Student: Which surface does this nanobody cover on its target, a WYL domain-containing protein from Sphingomonadaceae?

Target: MDDTRLKLMEAIARKRLVTAHYNGQVLTLAPHLLFERRGDLFISALNLNKSWRSDEDPRLGHFKLDGLASIELSEEEFDPLPGFEPAPPREEDTPLLAV

Starting nanobody: QVQLQESGGGLVEAGGSLRLSCLGSGLFSRLYNSGWFRQAPGKEREFVASINVISIETNYADSVKGRFTISRDNAKNTVYLQMSSLKPEDTAVYYCAGGSVLASRVWGQGTQVTVSS

Co-folded model of the target and the binder:
Amino acid sequence: MDDTRLKLMEAIARKRLVTAHYNGQVLTLAPHLLFERRGDLFISALNLNKSWRSDEDPRLGHFKLDGLASIELSEEEFDPLPGFEPAPPREEDTPLLAV
Amino acid sequence: QVQLQESGGGLVEAGGSLRLSCLGSGLFSRLYNSGWFRQAPGKEREFVASINVISIETNYADSVKGRFTISRDNAKNTVYLQMSSLKPEDTAVYYCAGGSVLASRVWGQGTQVTVSS
Repeated sequence: MDDTRLKLMEAIARKRLVTAHYNGQVLTLAPHLLFERRGDLFISALNLNKSWRSDEDPRLGHFKLDGLASIELSEEEFDPLPGFEPAPPREEDTPLLAV
Repeated sequence: QVQLQESGGGLVEAGGSLRLSCLGSGLFSRLYNSGWFRQAPGKEREFVASINVISIETNYADSVKGRFTISRDNAKNTVYLQMSSLKPEDTAVYYCAGGSVLASRVWGQGTQVTVSS
């Protein structure tokens, strides 16, 4: 949906948190990167719902836009992950927008 | 910025109880994750417990399940670790940690817990 894409692009450009419905859950995300894979759109985002289960550092997750619904921008801003580089997960992926 | 300060550590006999407190200053309400970690001499730091206020989830290391309880009081800017049935192997420096909208965790300075047999 174009509205979902535009909202996520705004969130990345302004470094804003978003809420979204995904797999029956409401997630709070910090979107860092929008990229394309074989004609599908994805974001790399920090999932603030994930609780710690070990001493591992937090990592970006990858979310297909088709699976995200009801995107709402939060008033709250985020700082990008330290050391973040706008490199998508695979060589065939095309980066479109990054924080 | 958030600063964390642990308290409540000390010397306790095996089988005893202690309650650790982690007082946050600054933007404590922006800590979506909070947790406790520990490091015994000569060992790597290990996860003990966590609480996430967005997902309303708590997690515990297997070694402490049923004995330790994490909780959070937002009005007091405090995270607690209630420790019961303490064992000598629980002896460690306990660190409070918080996760904000920043990826890097914020750490306290640590509090020593010593469990004597």

Tutor: Mainly the loop from Leu48 to Pro58 and an acidic stretch from Glu76 to Asp79. All structures and outcomes here are computed, not measured. Numbering is sequential along each chain, with no antibody scheme, and three-letter names mean target residues unless marked as the binder's.

Student: The first candidate changes serine 34 to methionine and leucine 102 to arginine. The serine grazes Trp52, and the leucine rests against Asp79.

Tutor: It comes out ahead in the prediction and becomes the reference, the design that further mutations build on. Methionine still only grazes Trp52, while arginine forms a salt bridge with Asp79. Charge pairing is the likelier explanation, though neither mutation is tested alone.

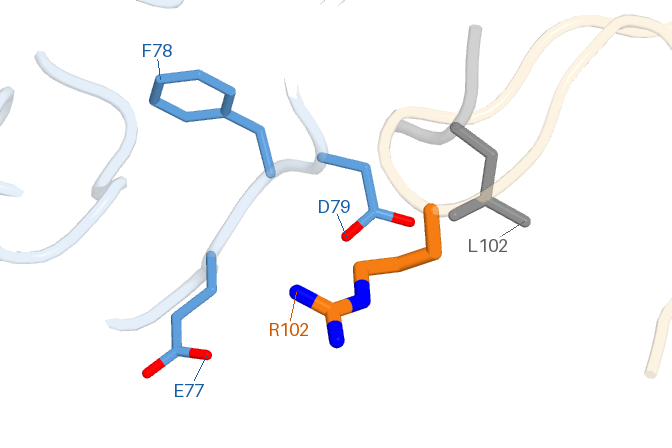
Leucine 102 to arginine near Glu77, Phe78 and Asp79, with the old side chain gray, the new one orange and target residues blue. In every panel, a dashed line is a polar contact in that particular model; the text goes by what most predictions agree on, which may be fewer bonds.

Student: Next come serine 55 to asparagine, glycine 99 to arginine and arginine 105 to threonine. The serine hydrogen-bonds to Asn49's backbone, and the glycine brushes Trp52. The arginine contacts Trp52, Asp55's charge and the backbone from Ser54 to Glu56.

Tutor: The modelled interaction gets stronger, and all three are kept. Positions 55 and 105 lose their polar bonds, but binder Arg99 lies against Trp52 and Pro58 and hydrogen-bonds to Glu56's backbone. Its long side chain may more than repay those losses.

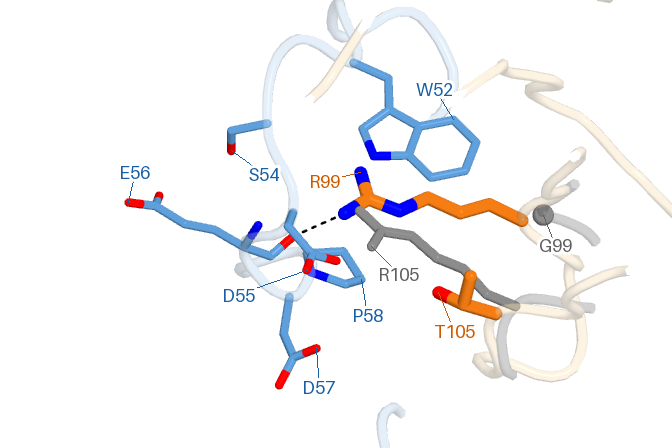
Arginine 105 to threonine and glycine 99 to arginine beside Trp52, Asp55, Glu56 and Pro58.

Student: What about asparagine 52 to aspartate with alanine 103 to threonine? The asparagine hydrogen-bonds to Leu48's backbone; the alanine has no stable partner.

Tutor: They are predicted to impair binding severely, and no reliable complex emerges. Aspartate's side chain cannot donate a hydrogen bond as asparagine's does, which may contribute.

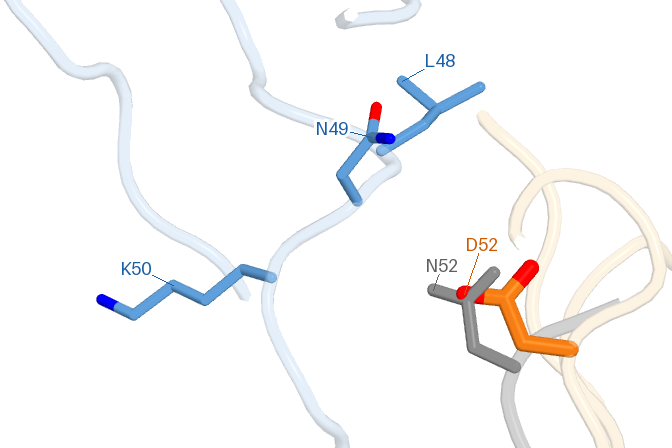
Asparagine 52 to aspartate near Leu48, Asn49 and Lys50.

Student: And asparagine 59 to glutamine, alanine 97 to methionine and arginine 99 to valine? The asparagine bonds to Arg53, and the others touch Trp52.

Tutor: This falls far behind in the prediction, with no trustworthy binding geometry. Methionine might crowd Trp52, while valine lacks arginine's reach.

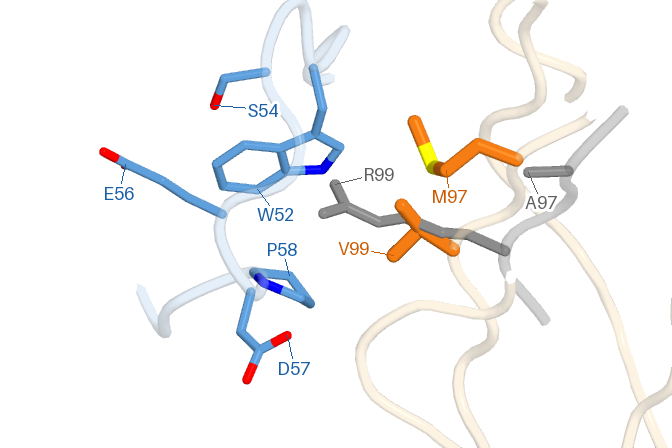
Arginine 99 to valine and alanine 97 to methionine around Trp52 and Pro58.

Student: Suppose we change asparagine 33 to arginine and arginine 102 to tyrosine, which contact Trp52 and Asp79 respectively.

Tutor: That is predicted to be strongly deleterious. The binder's placement is uncertain, so crowding at Trp52 and a lost charge pair are only possibilities.

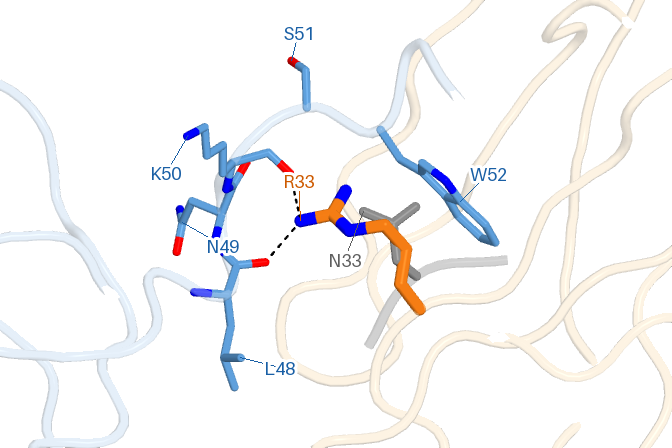
Asparagine 33 to arginine beside the target loop from Leu48 to Trp52.

Student: How about asparagine 55 to histidine, arginine 99 to valine and arginine 102 to leucine? The asparagine skims Asn49; the arginines hold the Trp52 loop and Asp79.

Tutor: The modelled interaction gets much weaker, with no dependable arrangement. Removing both arginines plausibly loosens two patches at once.

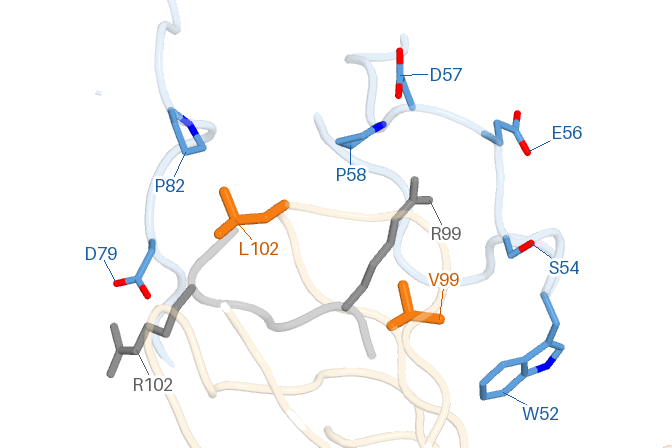
Arginine 99 to valine and arginine 102 to leucine with Trp52, Pro58 and Asp79.

Student: Take tyrosine 32 to glycine, arginine 102 to phenylalanine and alanine 103 to valine. Tyrosine leans on Leu48, arginine pairs with Asp79, and alanine lacks a lasting contact.

Tutor: The prediction puts this far behind and cannot settle on a complex. Losing both the ring at 32 and the charge at 102 could explain it.

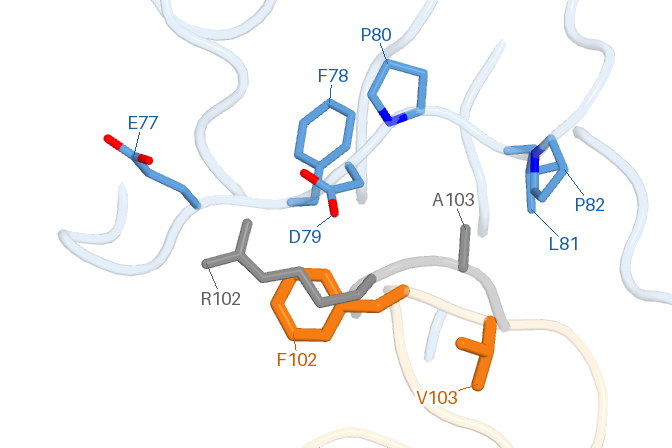
Arginine 102 to phenylalanine and alanine 103 to valine along Glu77 to Pro82.

Student: What of glutamate 57 to tyrosine with arginine 102 to phenylalanine? The glutamate just reaches Ser51, and the arginine has its Asp79 bridge.

Tutor: They are predicted to impair binding greatly. Tyrosine finds no steady partner, and phenylalanine merely brushes Glu77 and Asp79. An uncharged ring probably suits this acidic patch poorly.

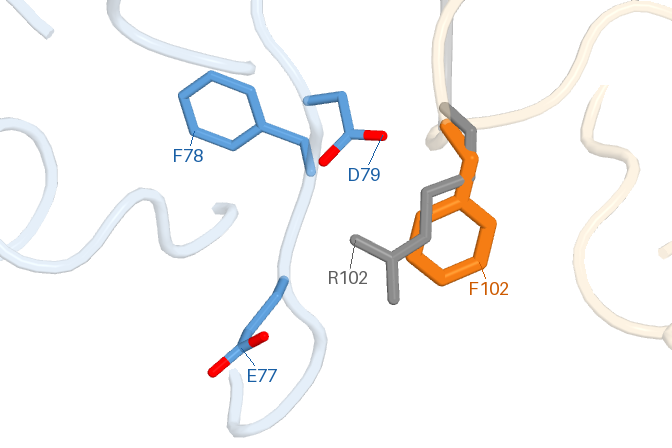
Arginine 102 to phenylalanine near Glu77, Phe78 and Asp79.

Student: Now isoleucine 54 to valine, asparagine 55 to serine and arginine 99 to glycine. Isoleucine touches Thr28 and Leu48, asparagine skims Asn49, and arginine spans Trp52, Glu56 and Pro58.

Tutor: The modelled interaction gets far weaker. Valine shifts to Asn49 and serine regains its backbone bond there, but glycine hardly reaches Trp52, and binder Arg45 loses its bridge to Asp55. The missing side chain at 99 is a likely cause.

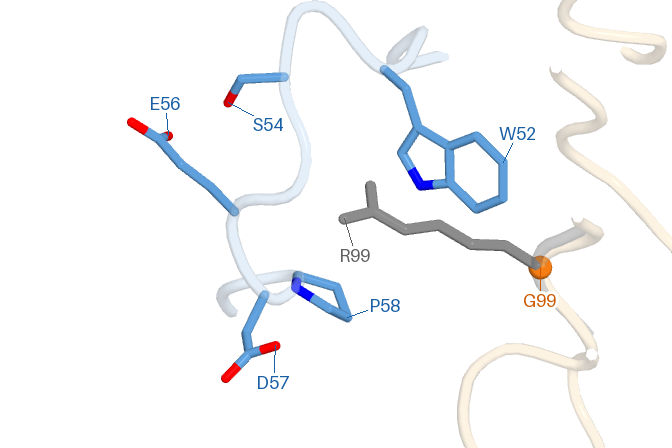
Arginine 99 to glycine beside Trp52, Glu56 and Pro58.

Student: And serine 50 to aspartate, arginine 99 to leucine and arginine 102 to histidine? The serine hydrogen-bonds to Trp52's backbone; the arginines engage that loop and Asp79.

Tutor: This is predicted to be highly deleterious, leaving no convincing complex. Burying a carboxylate beside Trp52 may add to the cost of replacing the arginines.

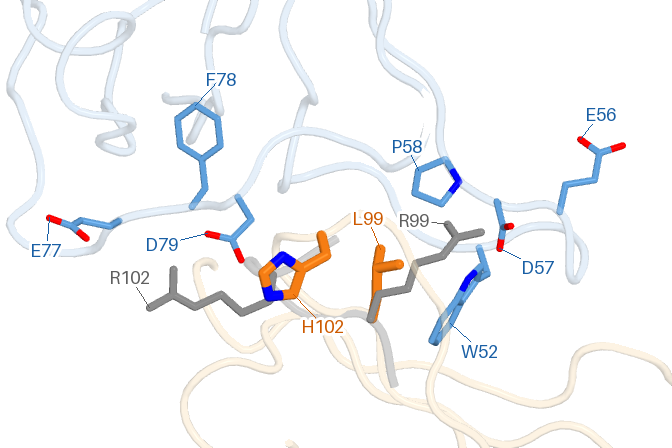
Arginine 99 to leucine and arginine 102 to histidine with Trp52, Pro58 and Asp79.

Student: What happens with tyrosine 32 to phenylalanine and glycine 35 to serine? The tyrosine sits against Leu48, and the glycine grazes Trp52.

Tutor: They land far behind in the prediction, without a reliable structure. Perhaps position 35 has no room for a side chain, or the tyrosine's hydroxyl matters.

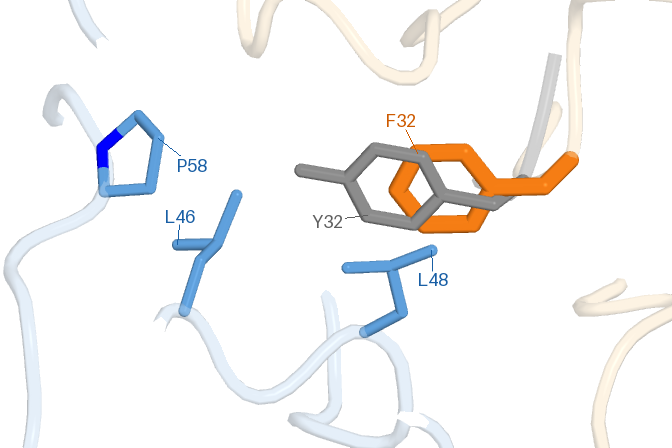
Tyrosine 32 to phenylalanine near Leu46, Leu48 and Pro58.

Student: Consider arginine 30 to glutamate, tyrosine 32 to lysine and asparagine 33 to serine. Their present partners are Glu76, Leu48 and Trp52, respectively.

Tutor: The modelled interaction gets weaker. Lysine takes over the Glu76 salt bridge from position 30, and serine keeps the Trp52 contact. Lost packing against Leu48 may be the cost.

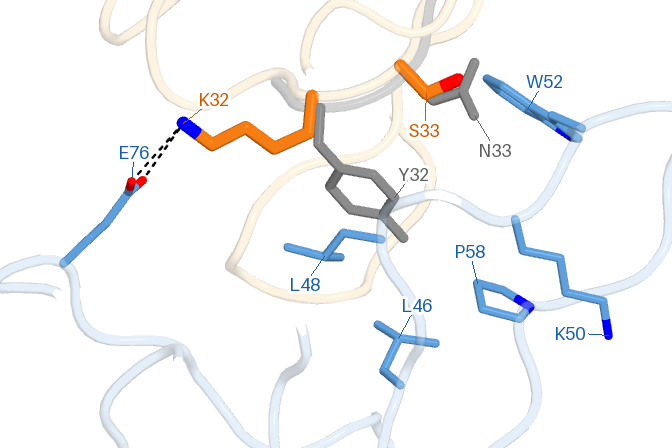
Tyrosine 32 to lysine and asparagine 33 to serine with Leu48, Trp52 and Glu76.

Student: How do tyrosine 32 to histidine and glycine 98 to threonine fare? The tyrosine covers Leu48, while the glycine lightly touches Trp52.

Tutor: They are predicted to impair binding sharply. Both contacts persist, but binder Ile54 loses Thr28 and binder Arg99 loses Pro58. Branched threonine might distort its loop, or histidine may pack less well.

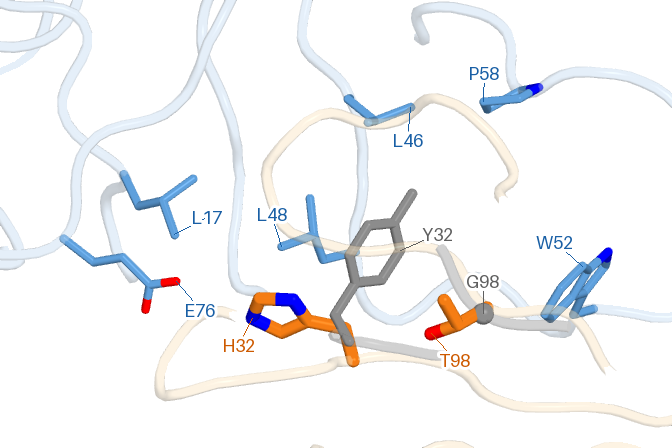
Tyrosine 32 to histidine and glycine 98 to threonine near Leu48, Trp52 and Pro58.

Student: And asparagine 33 to aspartate with threonine 105 to glutamate? Both old residues lie against Trp52.

Tutor: This comes out behind in the prediction. Both still touch Trp52, and aspartate adds a bond to its backbone, but binder Phe37 and Phe47 lose contacts with the loop. Added negative charge may be unwelcome near Asp55, Glu56 and Asp57.

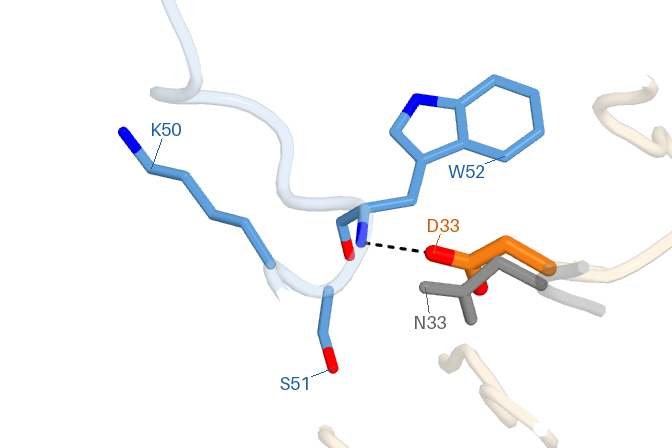
Asparagine 33 to aspartate beside Lys50, Ser51 and Trp52.

Student: Next are tyrosine 32 to phenylalanine, arginine 99 to methionine and valine 101 to phenylalanine. Tyrosine meets Leu48, arginine holds the Trp52 loop, and valine nestles among Leu17, Leu48 and Phe78.

Tutor: The set is predicted to be strongly deleterious. Position 32 keeps Leu48, but methionine retains only Trp52, and position 101 loses Leu17. Greasy bulk seems a poor substitute for polar reach and close fit.

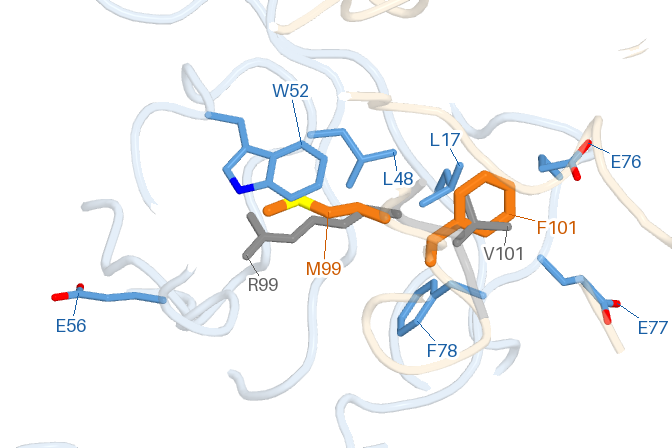
Valine 101 to phenylalanine and arginine 99 to methionine with Leu17, Trp52 and Phe78.

Student: What about arginine 30 to threonine and leucine 31 to isoleucine? The arginine pairs with Glu76; the leucine has no regular partner.

Tutor: They are predicted to improve binding, and both enter the reference. Neither new residue holds the target, but binder Tyr32 gains Leu46. The loop may settle more favorably, though the contacts leave that uncertain.

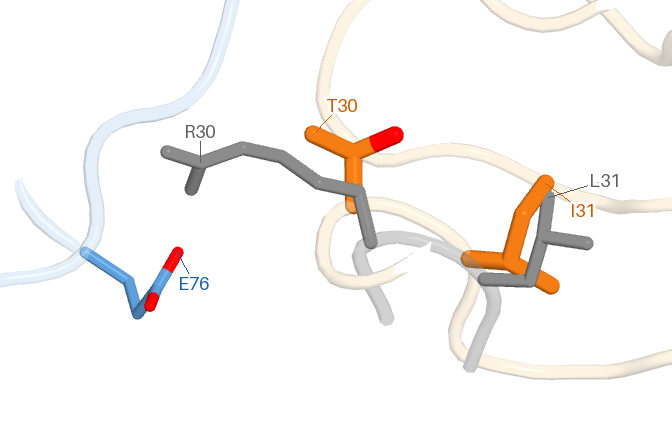
Arginine 30 to threonine and leucine 31 to isoleucine near Glu76.

Student: Then isoleucine 54 to valine and threonine 58 to isoleucine? Position 54 touches Thr28 and Leu48, and 58 has no consistent contact.

Tutor: This is predicted to be neutral, so the reference stays. Valine keeps Leu48 and binder Asn55 gains a bond to Asn49's backbone, suggesting the Thr28 contact can be spared.

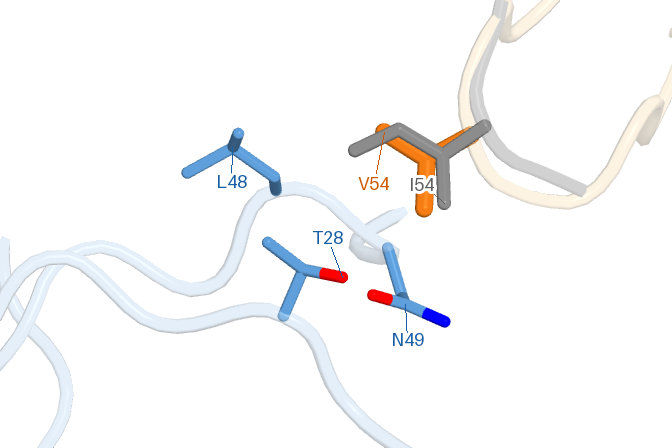
Isoleucine 54 to valine beside Thr28, Leu48 and Asn49.

Student: And valine 53 to phenylalanine with serine 104 to glycine? The valine has no stable contact, and the serine grazes Pro82.

Tutor: The pair is predicted to be beneficial and is carried forward. Neither position gains a contact, while binder Asn55 bonds to Asn49's backbone and binder Ile54 leaves Thr28. The contacts do not clearly explain the gain.

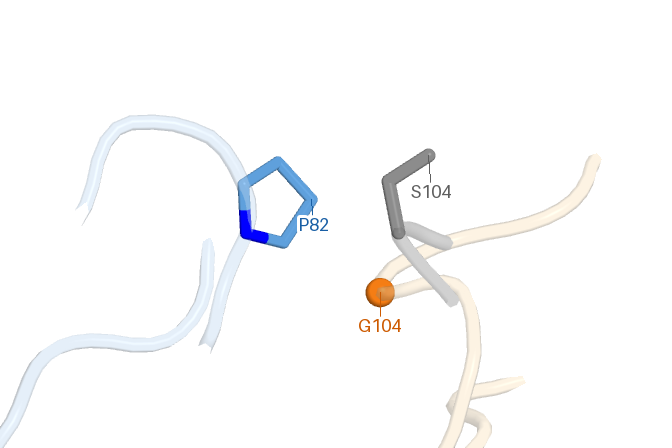
Serine 104 to glycine next to Pro82.

Student: Which design is best overall?

Tutor: That latest reference, which has a confidently modelled interface and comes out far ahead of the start in the prediction: QVQLQESGGGLVEAGGSLRLSCLGSGLFSTIYNMGWFRQAPGKEREFVASINFINIETNYADSVKGRFTISRDNAKNTVYLQMSSLKPEDTAVYYCAGRSVRAGTVWGQGTQVTVSS

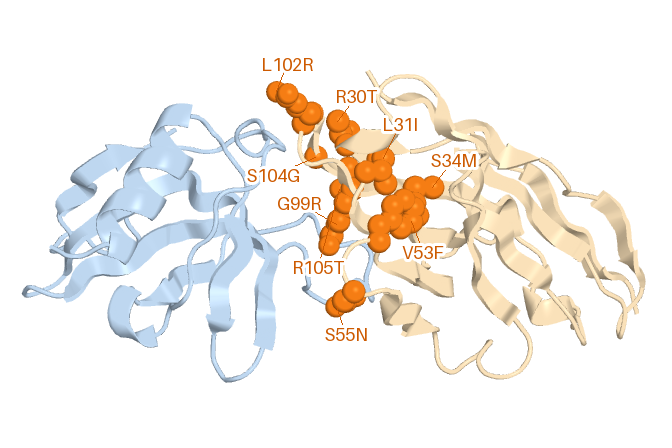
The final complex, with the target pale blue, the binder pale orange and side chains that differ from the start as orange spheres.

Student: So what does this target want from a binder?

Tutor: The predictions favor enclosing Trp52 with binder Phe37 and Phe47 and the compact binder residues Asn33, Ser50 and Ala97. They favor a long arginine at 99 reaching Glu56 and Pro58, and a positive charge at 102 facing Glu77 and Asp79. Binder Tyr32, Ile54 and Val101 cover the hydrophobic patch around Leu48. Polar side chains at 52, 55, 57 and 59 hydrogen-bond along the loop, and binder Arg45 pairs with Asp55.

They disfavor replacing binder Tyr32, Arg99 or Arg102, enlarging binder positions 33, 35, 97 or 98, and adding acids against the Trp52 loop. Because the mutations always come in groups, each single-position preference remains an inference.